An arginine projects from a helix beside the exposed edge of a beta sheet, one of several basic residues lining this site on the ribonuclease P protein component from Myxococcia. The binder is a 64-residue miniprotein. All structures and binding effects described here come from computation, and none has been measured.

Target sequence: MAAQDSGRRVHTPHFVLVVARGPDEAAPARLGVTVTRKVGSAVLRNRVKRLVREAFRLDRELFGPGIDVVVIAKDGAPTLALSDVQAEWAAVRGLIQRRRREALTAARAVQKEQGP

Starting binder sequence: SLEARLRTFRLYLANVPELPEEGDFEFEVYDADGEEDEDEEEQELFEREMRRLYREEVRRRRAQ

Folding the sequences together gives this model.
């Protein structure tokens, strides 16, 4: 059974954000973006990828270092403006950062369990 | 790097409820500044390994 720190999901109206520990706690967060044909045409899929890429770049403090983030687009994502994406992610900022802390803390606990 | 990109793809596979059909999804990896990795040789290796991991996940879910 996979370890609990393999990924943690945060849902917003148009996205699922998956947060997991990266290989280096000091390194900036890394982004994976996925869209499927259910999201729309090639033009609309490219728009979603651009929106997510820009929102991530502009709001990188939201995620903090040491993690990998995967953004999965849901139906309707192509209709959003950039500010809508930013607002959706800001609304769940606390949950994103909690999932980050859980991912990083779980990895440390595993490493330290061989202590006394 | 290729390892980092594959790690993010594994994270996707572990967390997507329904796998899309092969060829029906796009997956891209960016650094914190929004830049893609640019190495064409590494991109070809990444795409090959992505297909391998995807097919393994299909088989794993079928075995459930």

That arginine is the target's Arg53, and its basic neighbors include Arg37, Arg45, Lys49 and Arg60. In the starting model, the binder lays an acidic strand, Phe25 to Tyr30, along the target's edge strand, pairing with the backbone of Leu31, Val33 and Val35. The binder's first helix lies across the face of the sheet, over the target's Val18, Val70 and Ile72. Substitutions are always in the binder, and each variant is compared with the parent sequence, meaning the best design up to that point.

The first variant is R7M. Arg7, in the binder's first helix, rests against the target's Pro23 and forms a salt bridge with Asp68, despite lying near the like-charged Arg30. Modeling suggests that the binder loses affinity upon this substitution. Met7 finds no steady partner, and the distant salt bridge from binder Asp33 to target Arg60 also goes. Pairing with Asp68 is probably worth more than relief from Arg30.

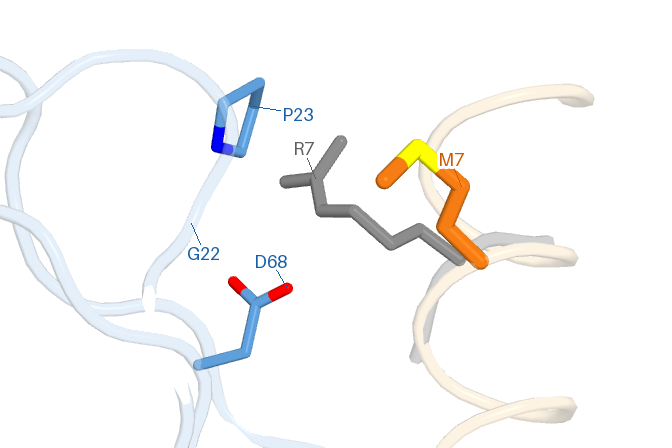
R7M near the target's Gly22, Pro23 and Asp68, with the old side chain in gray, the new one in orange and target residues in blue. In every panel, a dashed line is a polar contact in that particular model; some don't hold up in repeat predictions, and the text doesn't count them.

V16A and D37E come together, at loop positions where neither original residue touches the target consistently. Relative to the parent sequence, the pair makes the predicted interaction stronger. Ala16 just grazes the target's Arg9 and Ile72, Glu37 has no steady contact, and binder Phe27 leaves target Val70. These contacts do not explain the gain or say which substitution earns it. Both are carried forward.

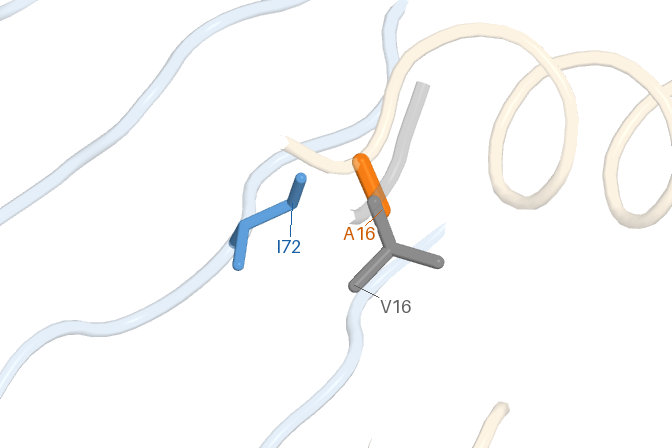
V16A beside the target's Ile72.

F27I and E28L alter the binder's strand. Phe27 lies against the target's Thr34, while Glu28 pairs with the backbone of Val33 and forms a salt bridge with Lys49. Grafting them onto the parent sequence loosens its modeled grip. Ile27 has no steady contact, and Leu28 only brushes Val33, without the backbone bond or the salt bridge. Lost ring packing and lost charge pairing could both contribute.

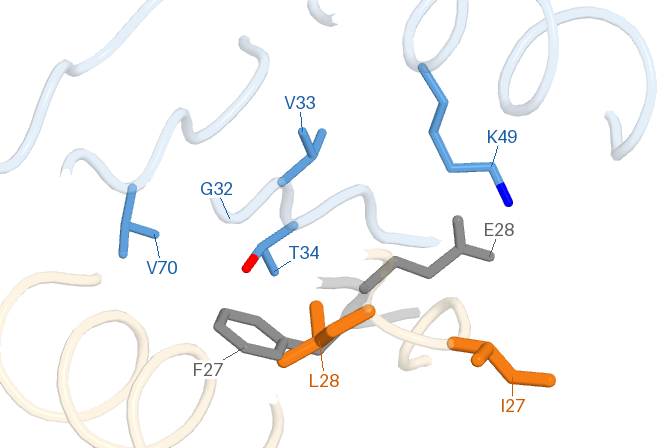
F27I and E28L with the target's Gly32, Val33, Thr34, Lys49 and Val70.

F25L and Y30A change the ends of that strand. Phe25 sits against the target's Thr36, and Tyr30 bonds to the backbone of Leu31 while its ring lies against Leu31, Val33 and Arg53. It would seem from the model that the pair leaves affinity much lower. Leu25 loses Thr36, Ala30 keeps only the backbone bond, and the binder's backbone pairing with target Val35 and Arg37 disappears. The rings may help hold the strand in place, though their separate contributions are unresolved.

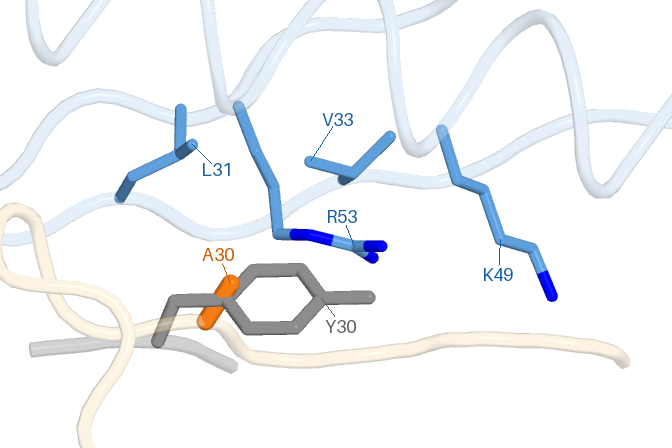
Y30A with the target's Leu31, Val33, Lys49 and Arg53.

R7F puts a ring in place of the arginine that contacts the target's Pro23 and Asp68. The binder is predicted to lose affinity. Phe7 leans against Asp68 but cannot pair with its charge, and the Pro23 contact is gone. As with methionine, hydrophobic bulk appears to be a poor exchange for the salt bridge.

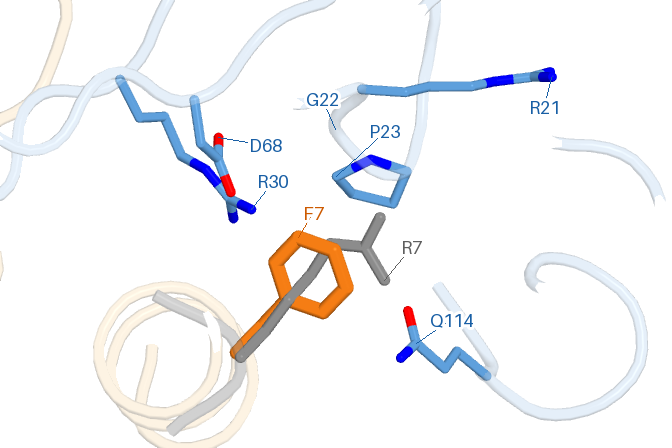
R7F among the target's Arg21, Gly22, Pro23, Arg30, Asp68 and Gln114.

E26I replaces a strand glutamate whose backbone bonds to the target's Thr34 and Val35 and whose carboxylate pairs with Arg45 and Lys49. Relative to the parent sequence, the computed interaction is much weaker. Ile26 keeps the backbone bonds and touches Val35 and Lys49, but the salt bridges are lost. Isoleucine is normally comfortable in a strand, and the pairing survives, so the likely cost is leaving this basic patch without its counter-charge.

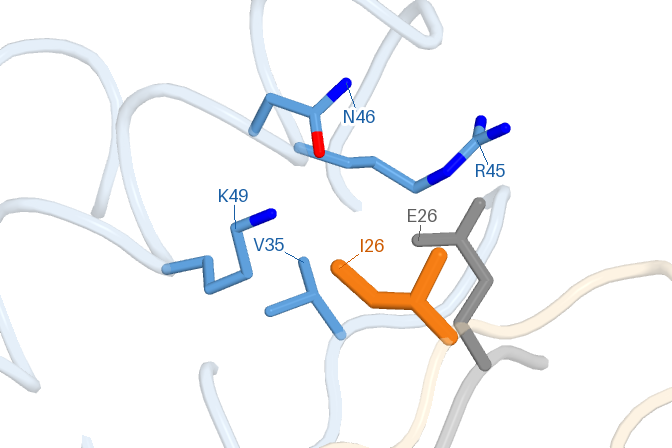
E26I with the target's Val35, Arg45, Asn46 and Lys49.

Y30F removes the hydroxyl from the ring that meets the target's Leu31, Val33 and Arg53. Grafting it onto the parent sequence leaves the predicted grip about the same. Phe30 reproduces the tyrosine's contacts, including the backbone bond, which suggests that the ring does the work and the hydroxyl is dispensable. The parent sequence keeps Tyr30.

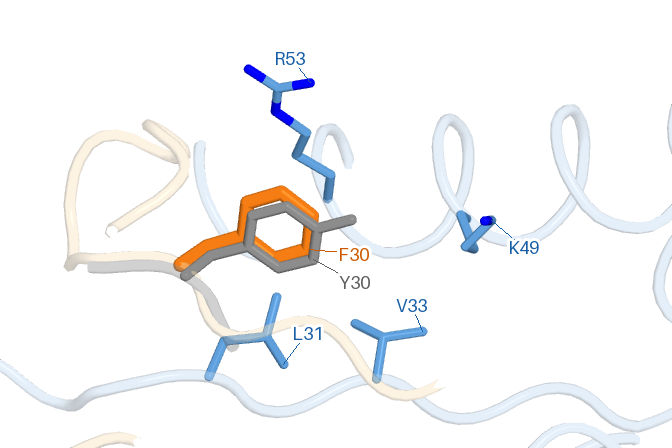
Y30F with the target's Leu31, Val33, Lys49 and Arg53.

Y12F makes the same chemical change in the first helix, accompanied by P20A in the following loop. Tyr12 covers the target's Thr34, Val70 and Ile72, and Pro20 touches Thr36. Together they appear to leave modeled affinity much lower. Phe12 retains Thr34 and Ile72 but loses Val70, while Ala20 still reaches Thr36. So small a change in contacts hardly explains the drop. The missing hydroxyl or a more flexible loop could be responsible.

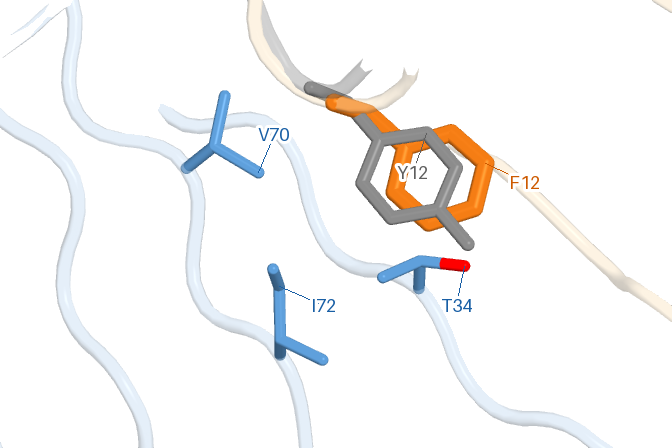
Y12F over the target's Thr34, Val70 and Ile72.

T8I changes a helix residue that only skims the target's Arg30, Gly32, Asp68 and Val70. Modeling suggests that the binder gains affinity. Ile8 settles against Arg30 and Asp68, although binder Val29 gives up its own contact with Arg30. Charged side chains have nonpolar stems, and the larger isoleucine probably fills the space beside them better than threonine does. T8I joins the parent sequence.

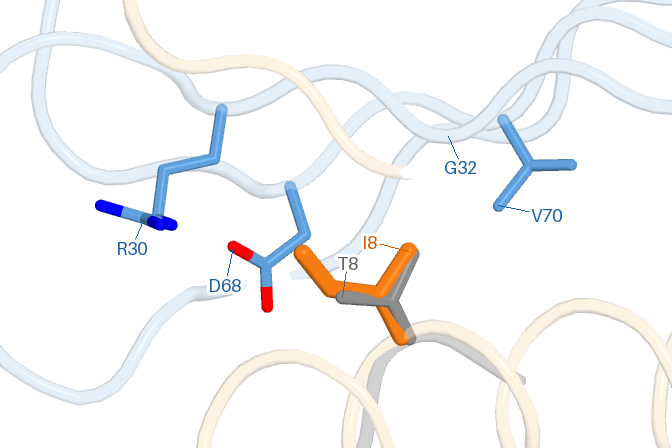
T8I with the target's Arg30, Gly32, Asp68 and Val70.

Y12R and P20E put charges where the binder's tyrosine meets the target's Thr34, Val70 and Ile72 and its proline meets Thr36. The predicted interaction becomes much weaker. Arg12 hydrogen bonds to Thr34 and still touches Val70 but loses Ile72, while Glu20 trades Thr36 for a salt bridge with Lys38. The new polar contacts apparently fail to compensate for the ring, the proline or both.

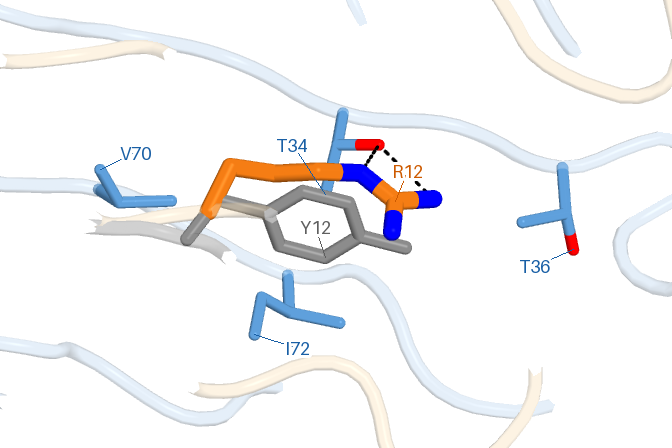
Y12R with the target's Thr34, Thr36, Val70 and Ile72.

Y12T shortens that same residue over Thr34, Val70 and Ile72, while E26Y replaces the glutamate paired with the target's Arg45 and Lys49. Grafting both onto the parent sequence greatly loosens its computed grip. Thr12 reaches only Thr34. Tyr26 touches Val35 and Arg45 and hydrogen bonds to Lys49, but loses the salt bridges and backbone bonds. Given E26I, removing the charge might be enough to account for this, so the role of Tyr12 remains uncertain.

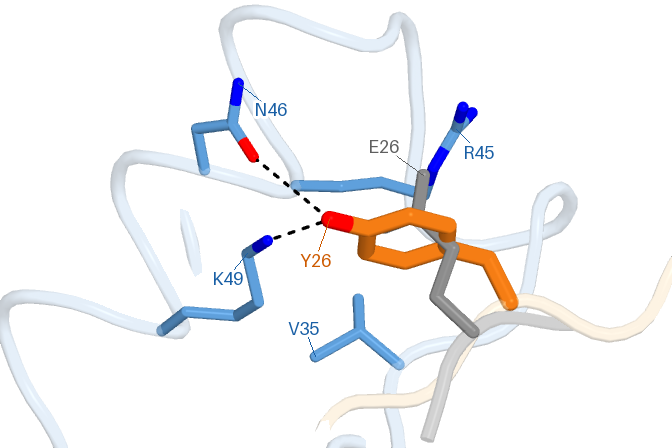
E26Y with the target's Val35, Arg45, Asn46 and Lys49.

I8T and A16V restore two starting residues. In the parent sequence, Ile8 lies against the target's Arg30 and Asp68, and Ala16 lightly touches Ile72. Predicted affinity ends up much lower. Thr8 is back to glancing contacts and Val16 has no steady partner. The binder's Pro17 also loses target Arg9, and its Glu37 loses a salt bridge that the parent sequence makes with Arg30. This fits the earlier benefit of Ile8 and hints that Ala16 helps too.

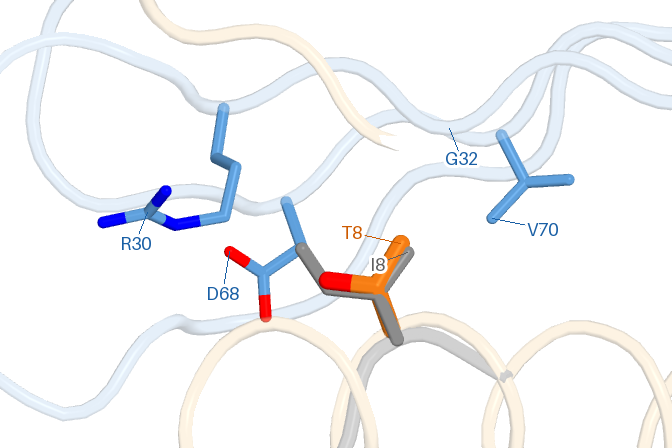
I8T with the target's Arg30, Gly32, Asp68 and Val70.

P20W and F27E replace the proline against the target's Thr36 and the phenylalanine against Thr34. Modeling suggests that the binder loses a great deal of affinity. The model cannot place this variant on the target with confidence, so no new contacts can be read from it and neither substitution can be singled out.

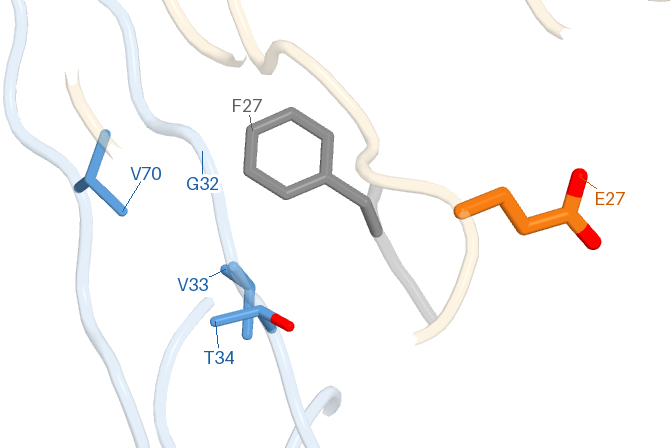
F27E, with the variant laid onto the earlier design's pose, near the target's Gly32, Val33, Thr34 and Val70.

E37D shortens the loop glutamate that now forms a salt bridge with the target's Arg30. The predicted interaction is neither appreciably stronger nor weaker. Asp37 makes no steady contact, so that bridge seems to add little. By inference, V16A is the likelier source of the gain when it arrived with D37E, although it is never tested alone. Glu37 stays.

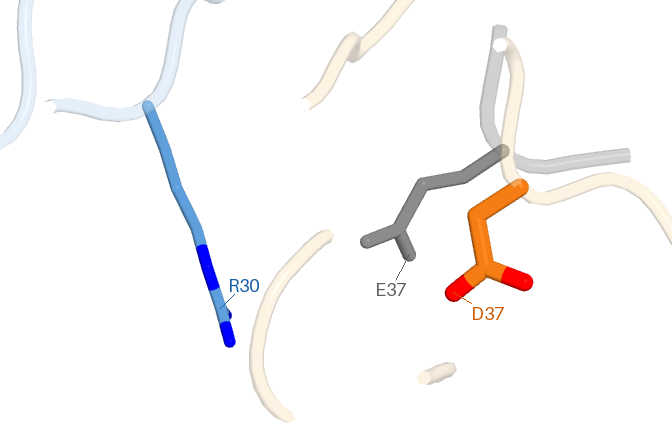
E37D with the target's Arg30.

F27E, now by itself, removes the ring against the target's Thr34. Grafting it onto the parent sequence greatly loosens the modeled grip. Glu27 barely reaches Val33, and the binder's helix contacts shift, with Arg7 leaving target Pro23 and Ile8 leaving Arg30 and Asp68. Phe27 may brace the helix and strand together over the sheet, which would also fit the lost helix contacts in the variant with Ile27. Evidently an acid does not suit every position facing this basic target.

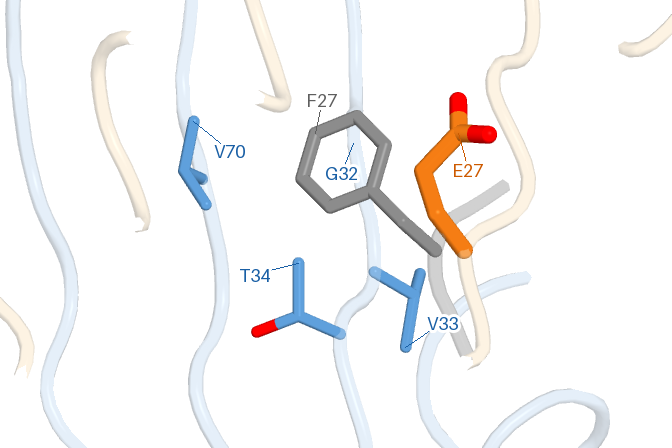
F27E with the target's Gly32, Val33, Thr34 and Val70.

R7L and N15R both lie in the first helix. Arg7 contacts the target's Pro23 and Asp68, while Asn15 touches Arg8 and Val18 and makes a backbone hydrogen bond with Arg9. The pair leaves expected affinity much lower. Leu7 only grazes Arg30, and Arg15 keeps the asparagine's contacts but brings positive charge close to the target's Arg8. The lost Asp68 bridge echoes the other substitutions at position 7, and repulsion may add to the cost.

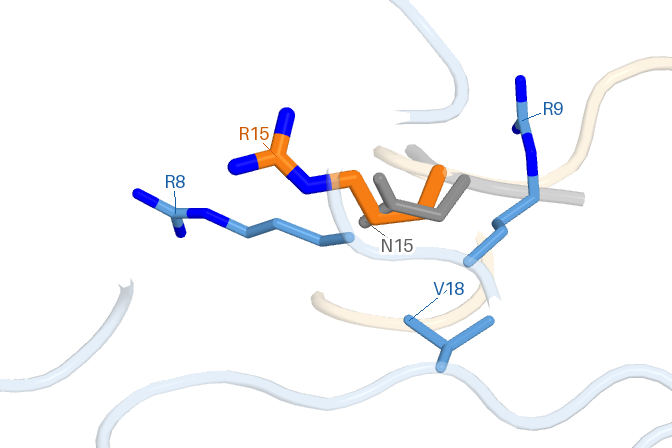
N15R with the target's Arg8, Arg9 and Val18.

L11D changes a helix leucine nestled among the target's Val18, Ala20, Asp68 and Val70. The binder is predicted to lose affinity. Asp11 keeps only Ala20 as a packing partner and sits close to the like-charged Asp68. It probably pays both for uncovering a nonpolar patch and for bringing two carboxylates together.

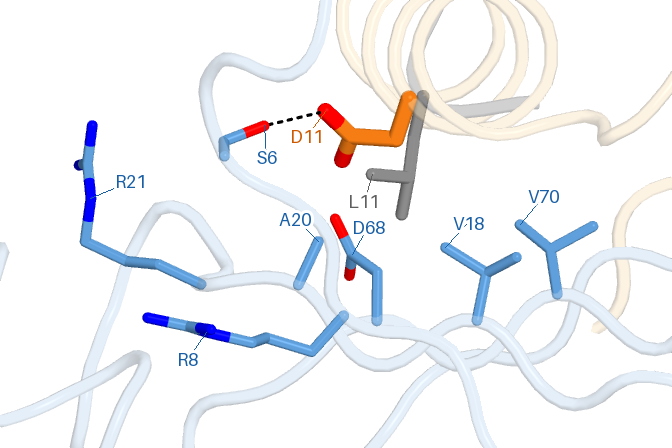
L11D among the target's Ser6, Arg8, Val18, Ala20, Arg21, Asp68 and Val70.

The best design overall carries T8I, V16A and D37E. Its interface is modeled with confidence, and it is predicted to bind far better than the starting design.

Final binder sequence: SLEARLRIFRLYLANAPELPEEGDFEFEVYDADGEEEEDEEEQELFEREMRRLYREEVRRRRAQ

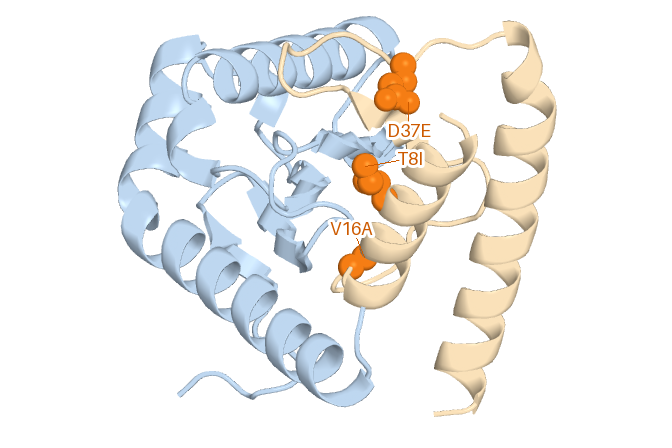
The final complex, with the target in pale blue, the binder in pale orange and the side chains that differ from the start as orange spheres.

For this target, the predictions favor a binder strand paired with the edge running from Leu31 to Val35, with side chains matched to their local surroundings. Binder position 26 wants an acid facing the target's Arg45 and Lys49, and position 27 favors phenylalanine against Thr34. At position 30, tyrosine and phenylalanine serve about equally against Leu31, Val33 and Arg53. Keeping the binder's Phe25 and Glu28 is prudent, though each is changed only alongside another residue.

In the binder's helix, the predictions favor arginine at 7 to pair with the target's Asp68, isoleucine at 8 against Arg30 and Asp68, and leucine at 11 over Val18, Ala20 and Val70. The binder's Tyr12, Asn15, Pro20 and small Ala16 are also worth retaining, on the weaker evidence of paired substitutions, while either acid will do at 37. The changes to avoid are trading the salt bridges at 7 and 26 for hydrophobic contact, putting acids at the nonpolar positions 11 and 27, and probably adding positive charge beside the target's Arg8.